Designing a minibinder for a bacterial HIT domain protein

The target is a bacterial protein containing a HIT, or histidine triad, domain. The site lies mostly near the start of its chain, where a short helix and the following loop present hydrophobic side chains bordered by charged ones. A stretch from much later in the sequence forms one edge.

Target sequence: MTTIFGKIIKRELPADIVYEDDHIIAIKDIAPLAPVHILIMPKKEIKNIQSVKPEDLPLLQEIFAVAQKLAEEHDVEESYRLLTNNGTEAGQTIFHLHFHLIGGERLGPMA

The starting design is a minibinder of 74 residues that lays two helices across this surface.

Starting sequence: SLGLTPAEEAELRRQIKQAYAVAKDMFEELREKLRENPGDAEAIIEEFLNDYEYLLKALDHVFRKFEEIARANQ

Here is the predicted structure of the unmutated complex.
């Protein structure tokens, strides 16, 4: 079953895309928790971080580079949170691997 | 008309049609997955509800965006 992020990647649902290359896409969160809230994900269907296999580790490298680039472009390079939730109990609701880039104001506690 | 130009109305209509098509696909996929995996129904439904909730928020976001455009047009 394709997730809602899978449908966005296929352009079946609109999104505010702020970065895209052959392997990675980043979109603005539609219910942002801070002035900057961007979702960065591989186009490949990977369920979550625990599902990443050794052959897919280069995608994580690309995601971190994109996170740095977007942080600079949105003026949060000095202070941001980069996180991914693994599993329902940790708050994962959409089961397509994605990282939250959050910043632009003082952020609350970790948990 | 919500104070939108014809081009803006057409784009709004297009985005609503996209969301409708996604909703149809989601329900067909749900039926298929439940049929193929009857022992996993609770997890399958929960994942569907999370995706559906995102779809509703995306529609809310589309409407808010076009309301802002309409206000700017005055």
């Amino acid at each position: 079953m394709t997730t809602i992020f899978g449908k966005i990647i296929k352009r079946e649902l609109p999104a505010d895309i702020v970065y895209e290359d052959d392997h990675i896409i980043a979109i603005k969160d539609i219910a942002p928790l801070a002035p900057v809230h961007i979702l960065i994900m591989p186009k490949k269907e990977i369920k979550n971080i625990q599902s990443v296999k050794p052959e897919d580790l280069p995608l994580l490298q690309e995601i971190f580079a994109v996170a740095q680039k977007l942080a600079e472009e949105h003026d949060v390079e000095e202070s941001y949170r980069l996180l991914t939730n693994n599993g329902t109990e940790a708050g994962q609701t959409i089961f397509h691997l994605h990282f939250h880039l959050i910043g632009g104001e003082r952020l609350g506690p970790m948990a | 008309s919500l104070g939108l130009t014809p081009a803006e109305e057409a784009e709004l209509r297009r985005q609503i049609k996209q969301a409708y098509a996604v909703a149809k696909d989601m329900f067909e996929e749900l039926r298929e997955k439940l049929r193929e995996n009857p022992g996993d129904a609770e997890a399958i439904i929960e994942e569907f509800l999370n995706d559906y909730e995102y779809l509703l928020k995306a529609l809310d976001h589309v409407f808010r965006k076009f309301e802002e455009i309409a206000r700017a047009n005055q």

Every structure and every change in binding described here is a computed prediction, not a measurement. Each variant is compared with the best design so far, called the parent. Residues belong to the binder unless identified as the target's.

The first variant puts alanine in place of Glu36, a residue on the first helix with no steady target contact. Predicted binding is essentially unchanged. Alanine makes no contact either, which probably explains the indifference, and the starting design remains the parent.

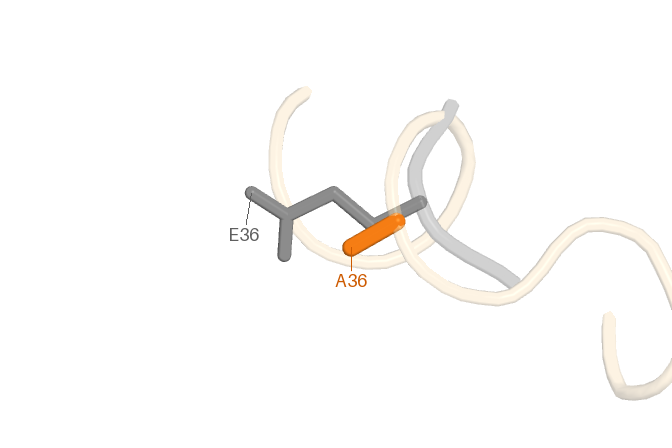
Alanine in place of Glu36, with the old side chain gray and the new one orange; target residues, blue in close-ups, are too distant to appear here. In every panel, a dashed line is a polar contact in that particular model; the text goes by what most predictions agree on, which may be fewer bonds.

Next come aspartate in place of Gln15, isoleucine in place of Asp51, methionine in place of Tyr54 and phenylalanine in place of Arg64. On the target, Gln15 touches Pro14, Asp51 touches Ile4, Tyr54 lies against Ile4, Phe5, Ile8 and Ile30, and Arg64 grazes Ile30. Predicted binding is greatly reduced, and no reliable bound arrangement emerges. Losing the well-connected tyrosine ring is a plausible cause, though any of the four could contribute.

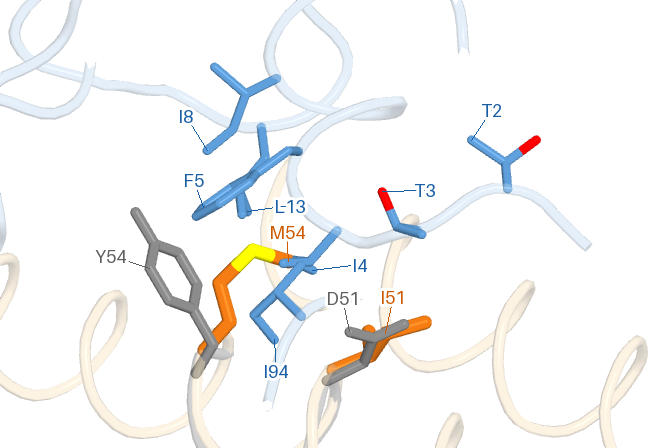
Methionine in place of Tyr54 and isoleucine in place of Asp51, overlaid on the parent's pose near target Ile4, Phe5 and Ile8.

Another variant has valine in place of Asp51, beside target Ile4, and isoleucine in place of Val62, which has no lasting contact. It is predicted to bind far worse, with no convincing placement on the target. Position 51 may need a polar side chain despite its hydrophobic neighbor, but this pair does not separate the two effects.

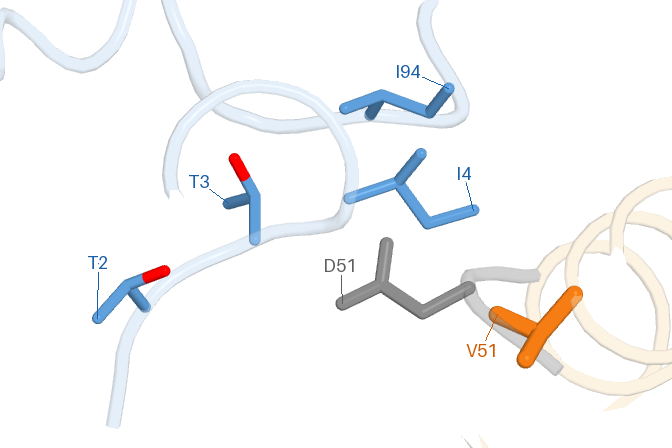
Valine in place of Asp51, with target Thr2, Thr3, Ile4 and Ile94.

The next set is methionine in place of Gln15, arginine in place of Gln18, valine in place of Lys33 and glutamine in place of Asn50. Both original glutamines touch target Pro14, and Lys33 touches target Met1. Gln18 and Asn50 hydrogen-bond to the target backbone at Arg11 and Thr93, respectively. Predicted binding is reduced. Both hydrogen bonds disappear, as does a salt bridge from Lys65 to target Asp16, and Met15 and Arg18 only skim the surface. New contacts with the target's first few residues apparently fail to compensate.

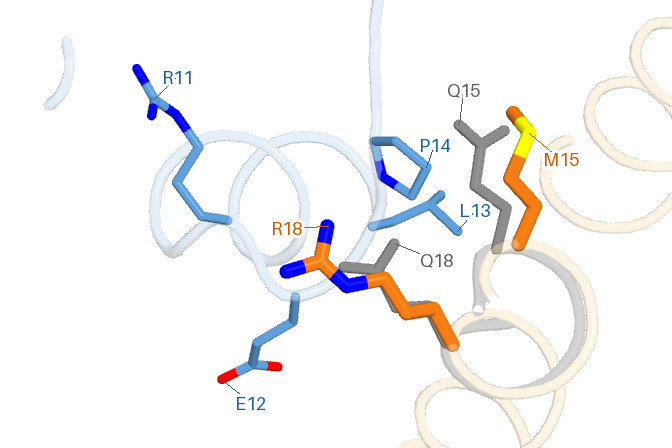
Arginine in place of Gln18 and methionine in place of Gln15, beside target Arg11 through Pro14.

Arginine in place of Glu46 reverses a charge on the second helix, at a position with no steady target partner. The variant is predicted to bind about as well as the parent. Arginine brushes target Thr88, presumably too lightly to matter.

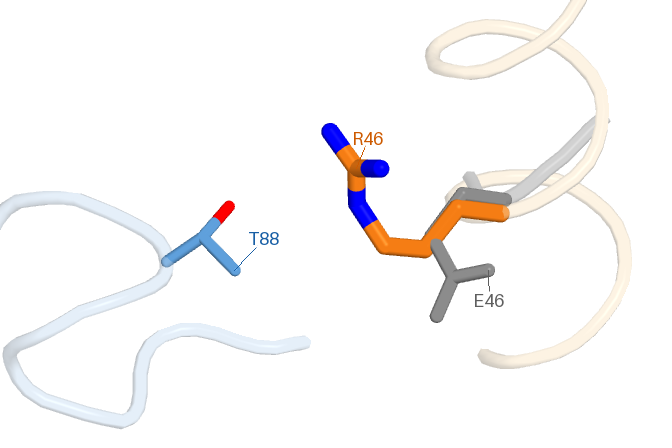
Arginine in place of Glu46, with target Thr88.

Also on the second helix, one variant combines serine in place of Asp51, isoleucine in place of Leu55, asparagine in place of Lys57 and tyrosine in place of Arg64. Asp51 and Leu55 rest against target Ile4 and Leu13, respectively, while the other two graze target Ile30. Predicted binding is sharply reduced. The complex is too uncertain to read contacts from, though this is another large loss involving Asp51.

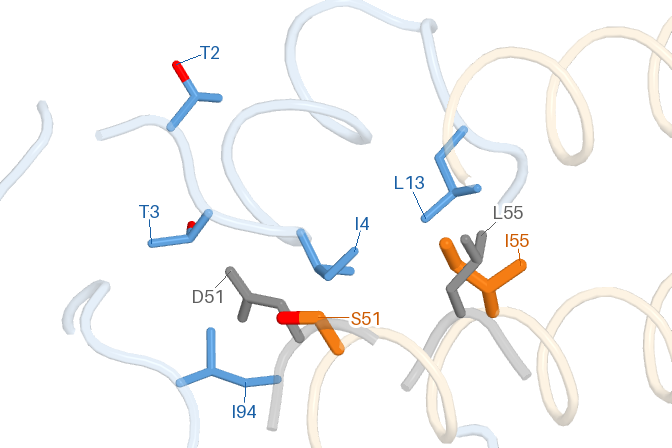
Serine in place of Asp51 and isoleucine in place of Leu55, near target Thr3, Ile4 and Leu13.

Leucine in place of Lys33 alters a side chain lying against target Met1. Predicted binding is about the same. Leucine keeps the contact, suggesting that it relies on hydrocarbon and has little need of lysine's charge.

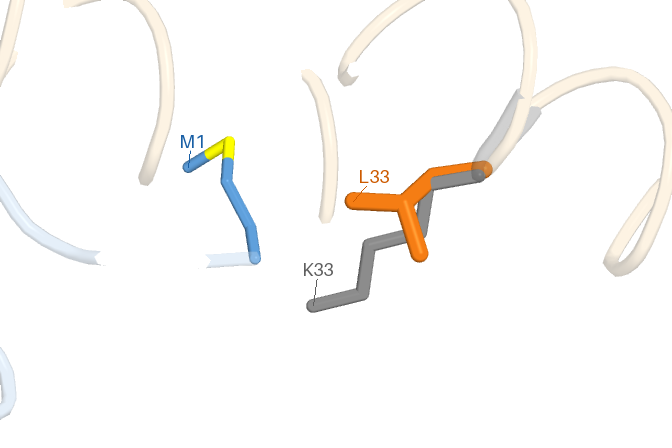
Leucine in place of Lys33, with target Met1.

Alanine in place of Tyr54 removes the ring that meets target Ile4, Phe5, Ile8 and Ile30. This variant is predicted to bind far worse, and it has no dependable bound position. Here the loss traces to a single substitution. A methyl group probably cannot cover the hydrophobic patch that the ring spans.

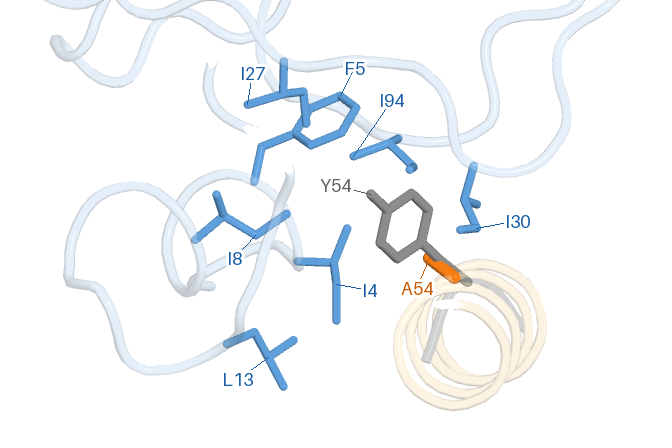
Alanine in place of Tyr54, among target residues including Ile4, Phe5, Ile8 and Ile30.

Methionine in place of Gln18 exchanges an amide that touches target Pro14 and hydrogen-bonds to the backbone of target Arg11. Predicted binding is improved. Methionine gives up the hydrogen bond but lies along target Glu12, Leu13 and Pro14. Covering this loop with a flexible, nonpolar chain seems worth more than a bond that water could also supply. This variant becomes the parent.

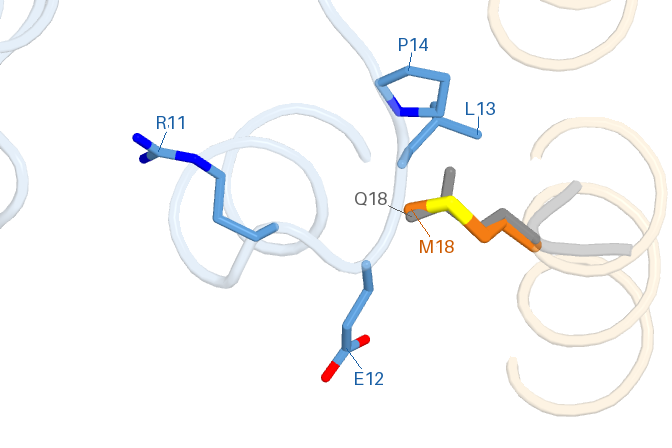
Methionine in place of Gln18, with target Arg11, Glu12, Leu13 and Pro14.

Farther along the first helix come aspartate in place of Val22 and histidine in place of Asp25. Val22 nestles against target Lys7, Glu12 and Leu13, while Asp25 sits near the negative charge of that same glutamate. Predicted binding is greatly reduced, leaving no trustworthy model of the complex. Burying a new negative charge beside target Glu12 is a likely problem, although the histidine may share the blame.

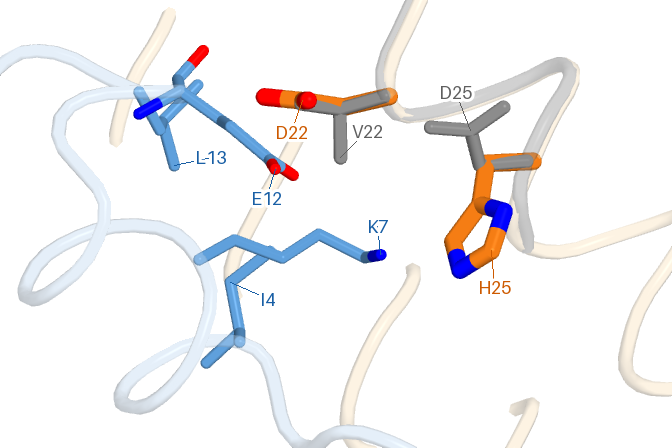
Aspartate in place of Val22 and histidine in place of Asp25, overlaid on the parent's pose near target Lys7, Glu12 and Leu13.

Arginine in place of Glu46 returns, now with glycine in place of Asn50. In this parent, Glu46 grazes target Thr88, and Asn50 touches target Thr93 and bonds to its backbone. The pair is predicted to bind better. Arg46 rests on target Thr88 and hydrogen-bonds to it, Glu47 gains a salt bridge to target Lys47, and Asp51 meets target Thr3 and bonds to the backbone of target Ile4. The hydrogen bond at position 50 is lost, as is one from His61 to target Asp16. Since arginine alone made little difference earlier, glycine may be making room for its neighbors to settle closer. Both substitutions are carried forward.

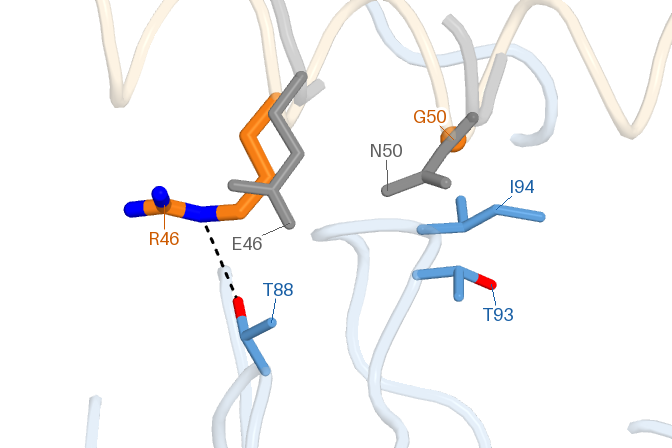
Glycine in place of Asn50 and arginine in place of Glu46, with target Thr88, Thr93 and Ile94.

Leucine in place of Ala58 enlarges a side chain that only just reaches target Leu13 and Ile30. Predicted binding improves. Leucine sits against both and also meets target Pro14, apparently filling a hydrophobic gap. Although Glu29 loses a hydrogen bond to the backbone of target Thr2, Leu58 joins the parent.

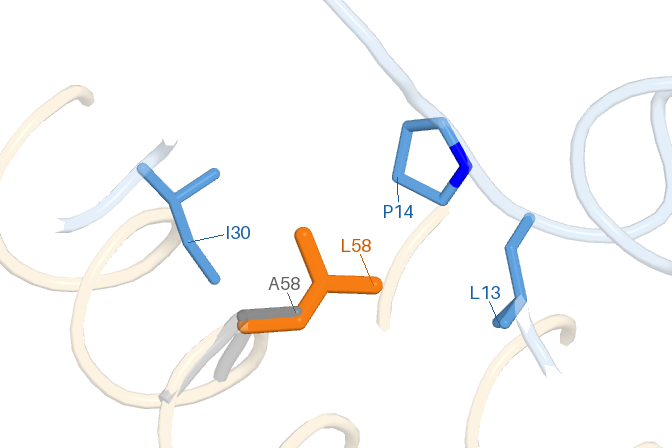
Leucine in place of Ala58, with target Leu13, Pro14 and Ile30.

Leucine in place of Val22 enlarges another nonpolar side chain, this one against target Lys7, Glu12 and Leu13. The variant is predicted to bind far worse. Position 22 loses its contact with target Glu12, Asp25 loses a salt bridge to target Lys7, and Leu55 comes away from target Leu13. Valine seems to fill this space already, so extra bulk may push the surfaces apart.

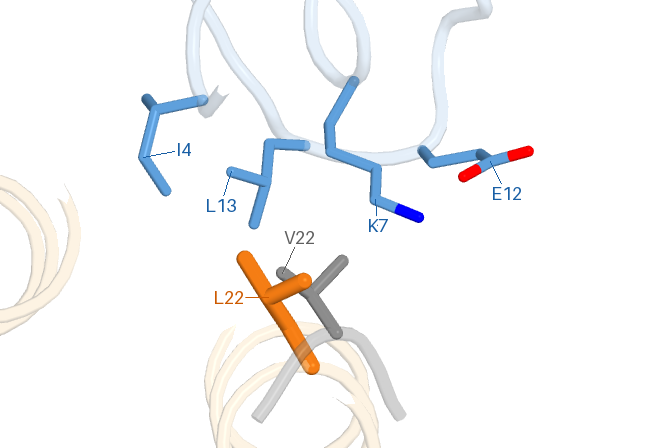
Leucine in place of Val22, with target Ile4, Lys7, Glu12 and Leu13.

The next pair is asparagine in place of Asp51 and arginine in place of Lys57. Asp51 touches target Thr3 and Ile4 and bonds to the latter's backbone, while Lys57 skims target Ile30. Predicted binding is effectively unchanged, and the parent stays. Asparagine preserves aspartate's contacts, and arginine remains peripheral. Size and hydrogen bonding appear to matter more than charge at position 51.

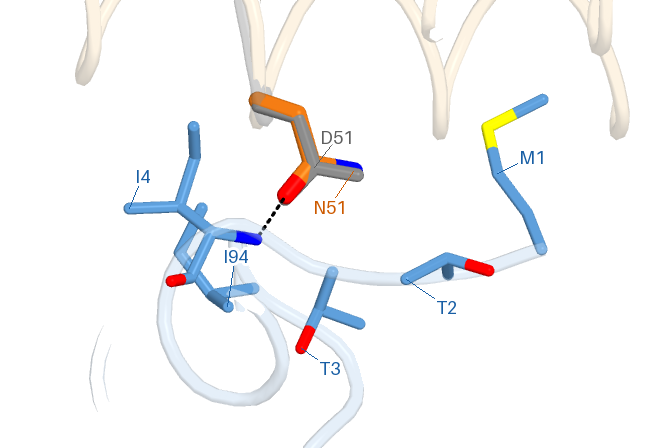
Asparagine in place of Asp51, near target Thr2, Thr3, Ile4 and Ile94.

Another variant carries glutamine in place of Glu8, aspartate in place of Glu9, alanine in place of Lys33 and glutamate in place of Asp51. The first two have no steady target partners, Lys33 touches target Met1, and Asp51 engages target Thr3 and Ile4. Predicted binding is reduced. Glu51 keeps the backbone bond and reaches target Ile94, but Ala33 loses target Met1. Val22, Asp25 and Tyr54 also lose interactions with target Glu12, Lys7 and Ile8, respectively. The longer glutamate may shift the binder, though its effect is not isolated.

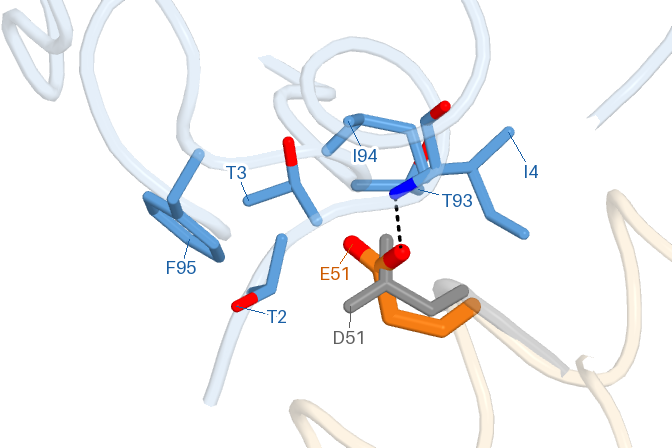
Glutamate in place of Asp51, near target Thr3, Ile4 and Ile94.

Then come glutamine in place of Tyr20, leucine in place of Met26, alanine in place of Glu36 and isoleucine in place of Val62. Tyr20 and Glu36 make no lasting contact, while Met26 grazes target Ile4 and Val62 grazes target Pro14. Predicted binding is improved, and all four enter the parent. Ile62 now rests against the target's proline, the other three change little in their contacts, and Glu29 leaves target Met1. Better hydrophobic coverage is a plausible reason, but no single substitution can take the credit. The result also points to Val51 as the likelier problem in the earlier variant containing Ile62.

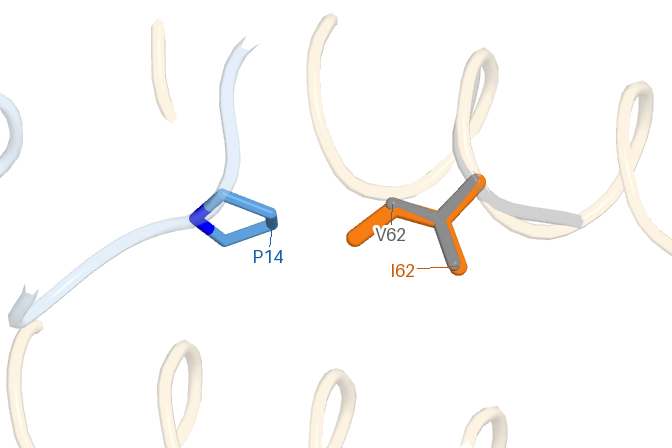
Isoleucine in place of Val62, with target Pro14.

A further combination is valine in place of Met18, phenylalanine in place of Gly50, glycine in place of Tyr54 and arginine in place of Lys65. Met18 lines target Glu12 through Pro14, Gly50 skims target Thr93 and Ile94, Tyr54 covers the hydrophobic patch, and Lys65 now lacks a steady partner. Predicted binding falls steeply, and the binder cannot be placed reliably. Removing the tyrosine ring could be enough, as it was with alanine, and crowding at position 50 may add to the loss.

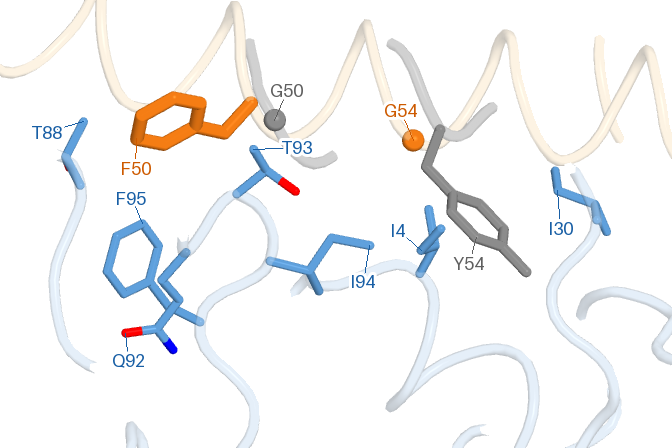
Glycine in place of Tyr54 and phenylalanine in place of Gly50, near target Ile4, Ile30, Thr93 and Ile94.

Histidine in place of Ala23, which has no steady contact, is paired with asparagine in place of Asp51, the partner of target Thr3 and Ile4. Predicted binding is about level with the parent's, and neither is kept. Histidine stays off the target, while asparagine again holds the backbone bond to target Ile4, which may explain why it is tolerated despite a few lost contacts.

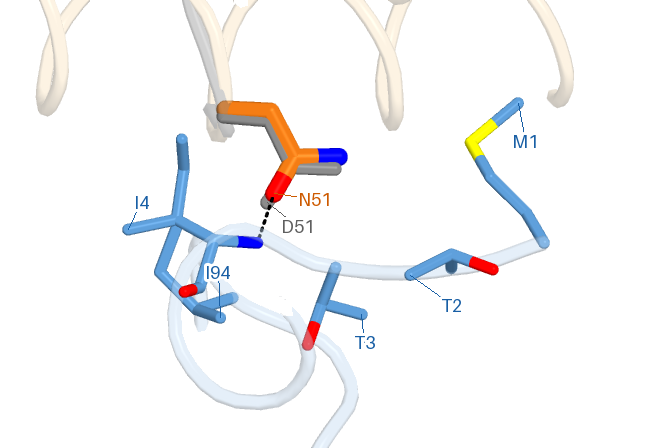
Asparagine in place of Asp51, with target Met1 through Ile4 and Ile94.

The best design overall is therefore the current parent, carrying Met18, Gln20, Leu26, Ala36, Arg46, Gly50, Leu58 and Ile62. It is predicted to bind far better than the starting design, and its interface is modelled with confidence.

Final sequence: SLGLTPAEEAELRRQIKMAQAVAKDLFEELREKLRANPGDAEAIIREFLGDYEYLLKLLDHIFRKFEEIARANQ

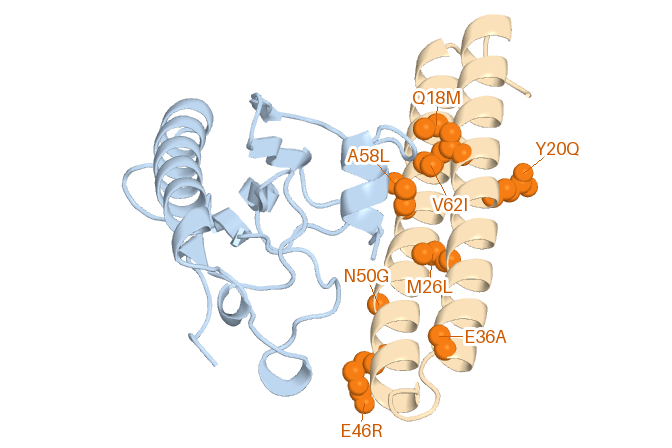
The whole final complex, with the target pale blue, the binder pale orange and the side chains that differ from the start as orange spheres.

Against this target, the predictions favor a closely fitted hydrophobic center. Tyr54 supplies an aromatic ring for target Ile4, Phe5, Ile8 and Ile30. Around target Leu13 and Pro14, the favored set is a flexible methionine at 18, a compact valine at 22 and leucines at 55 and 58, possibly helped by isoleucine at 62.

Around that center, they favor a short hydrogen-bonding side chain at 51, either aspartate or asparagine, for the backbone of target Ile4. Glycine at 50 with arginine at 46 suits the edge near target Thr88 and Thr93, while Asp25 and Glu29 offer negative charges to target Lys7. The clearest things to avoid are stripping the ring from position 54 and enlarging Val22 to leucine. Variants with several substitutions also argue, less directly, against a charge at 22 and against nonpolar, smaller or longer side chains at 51.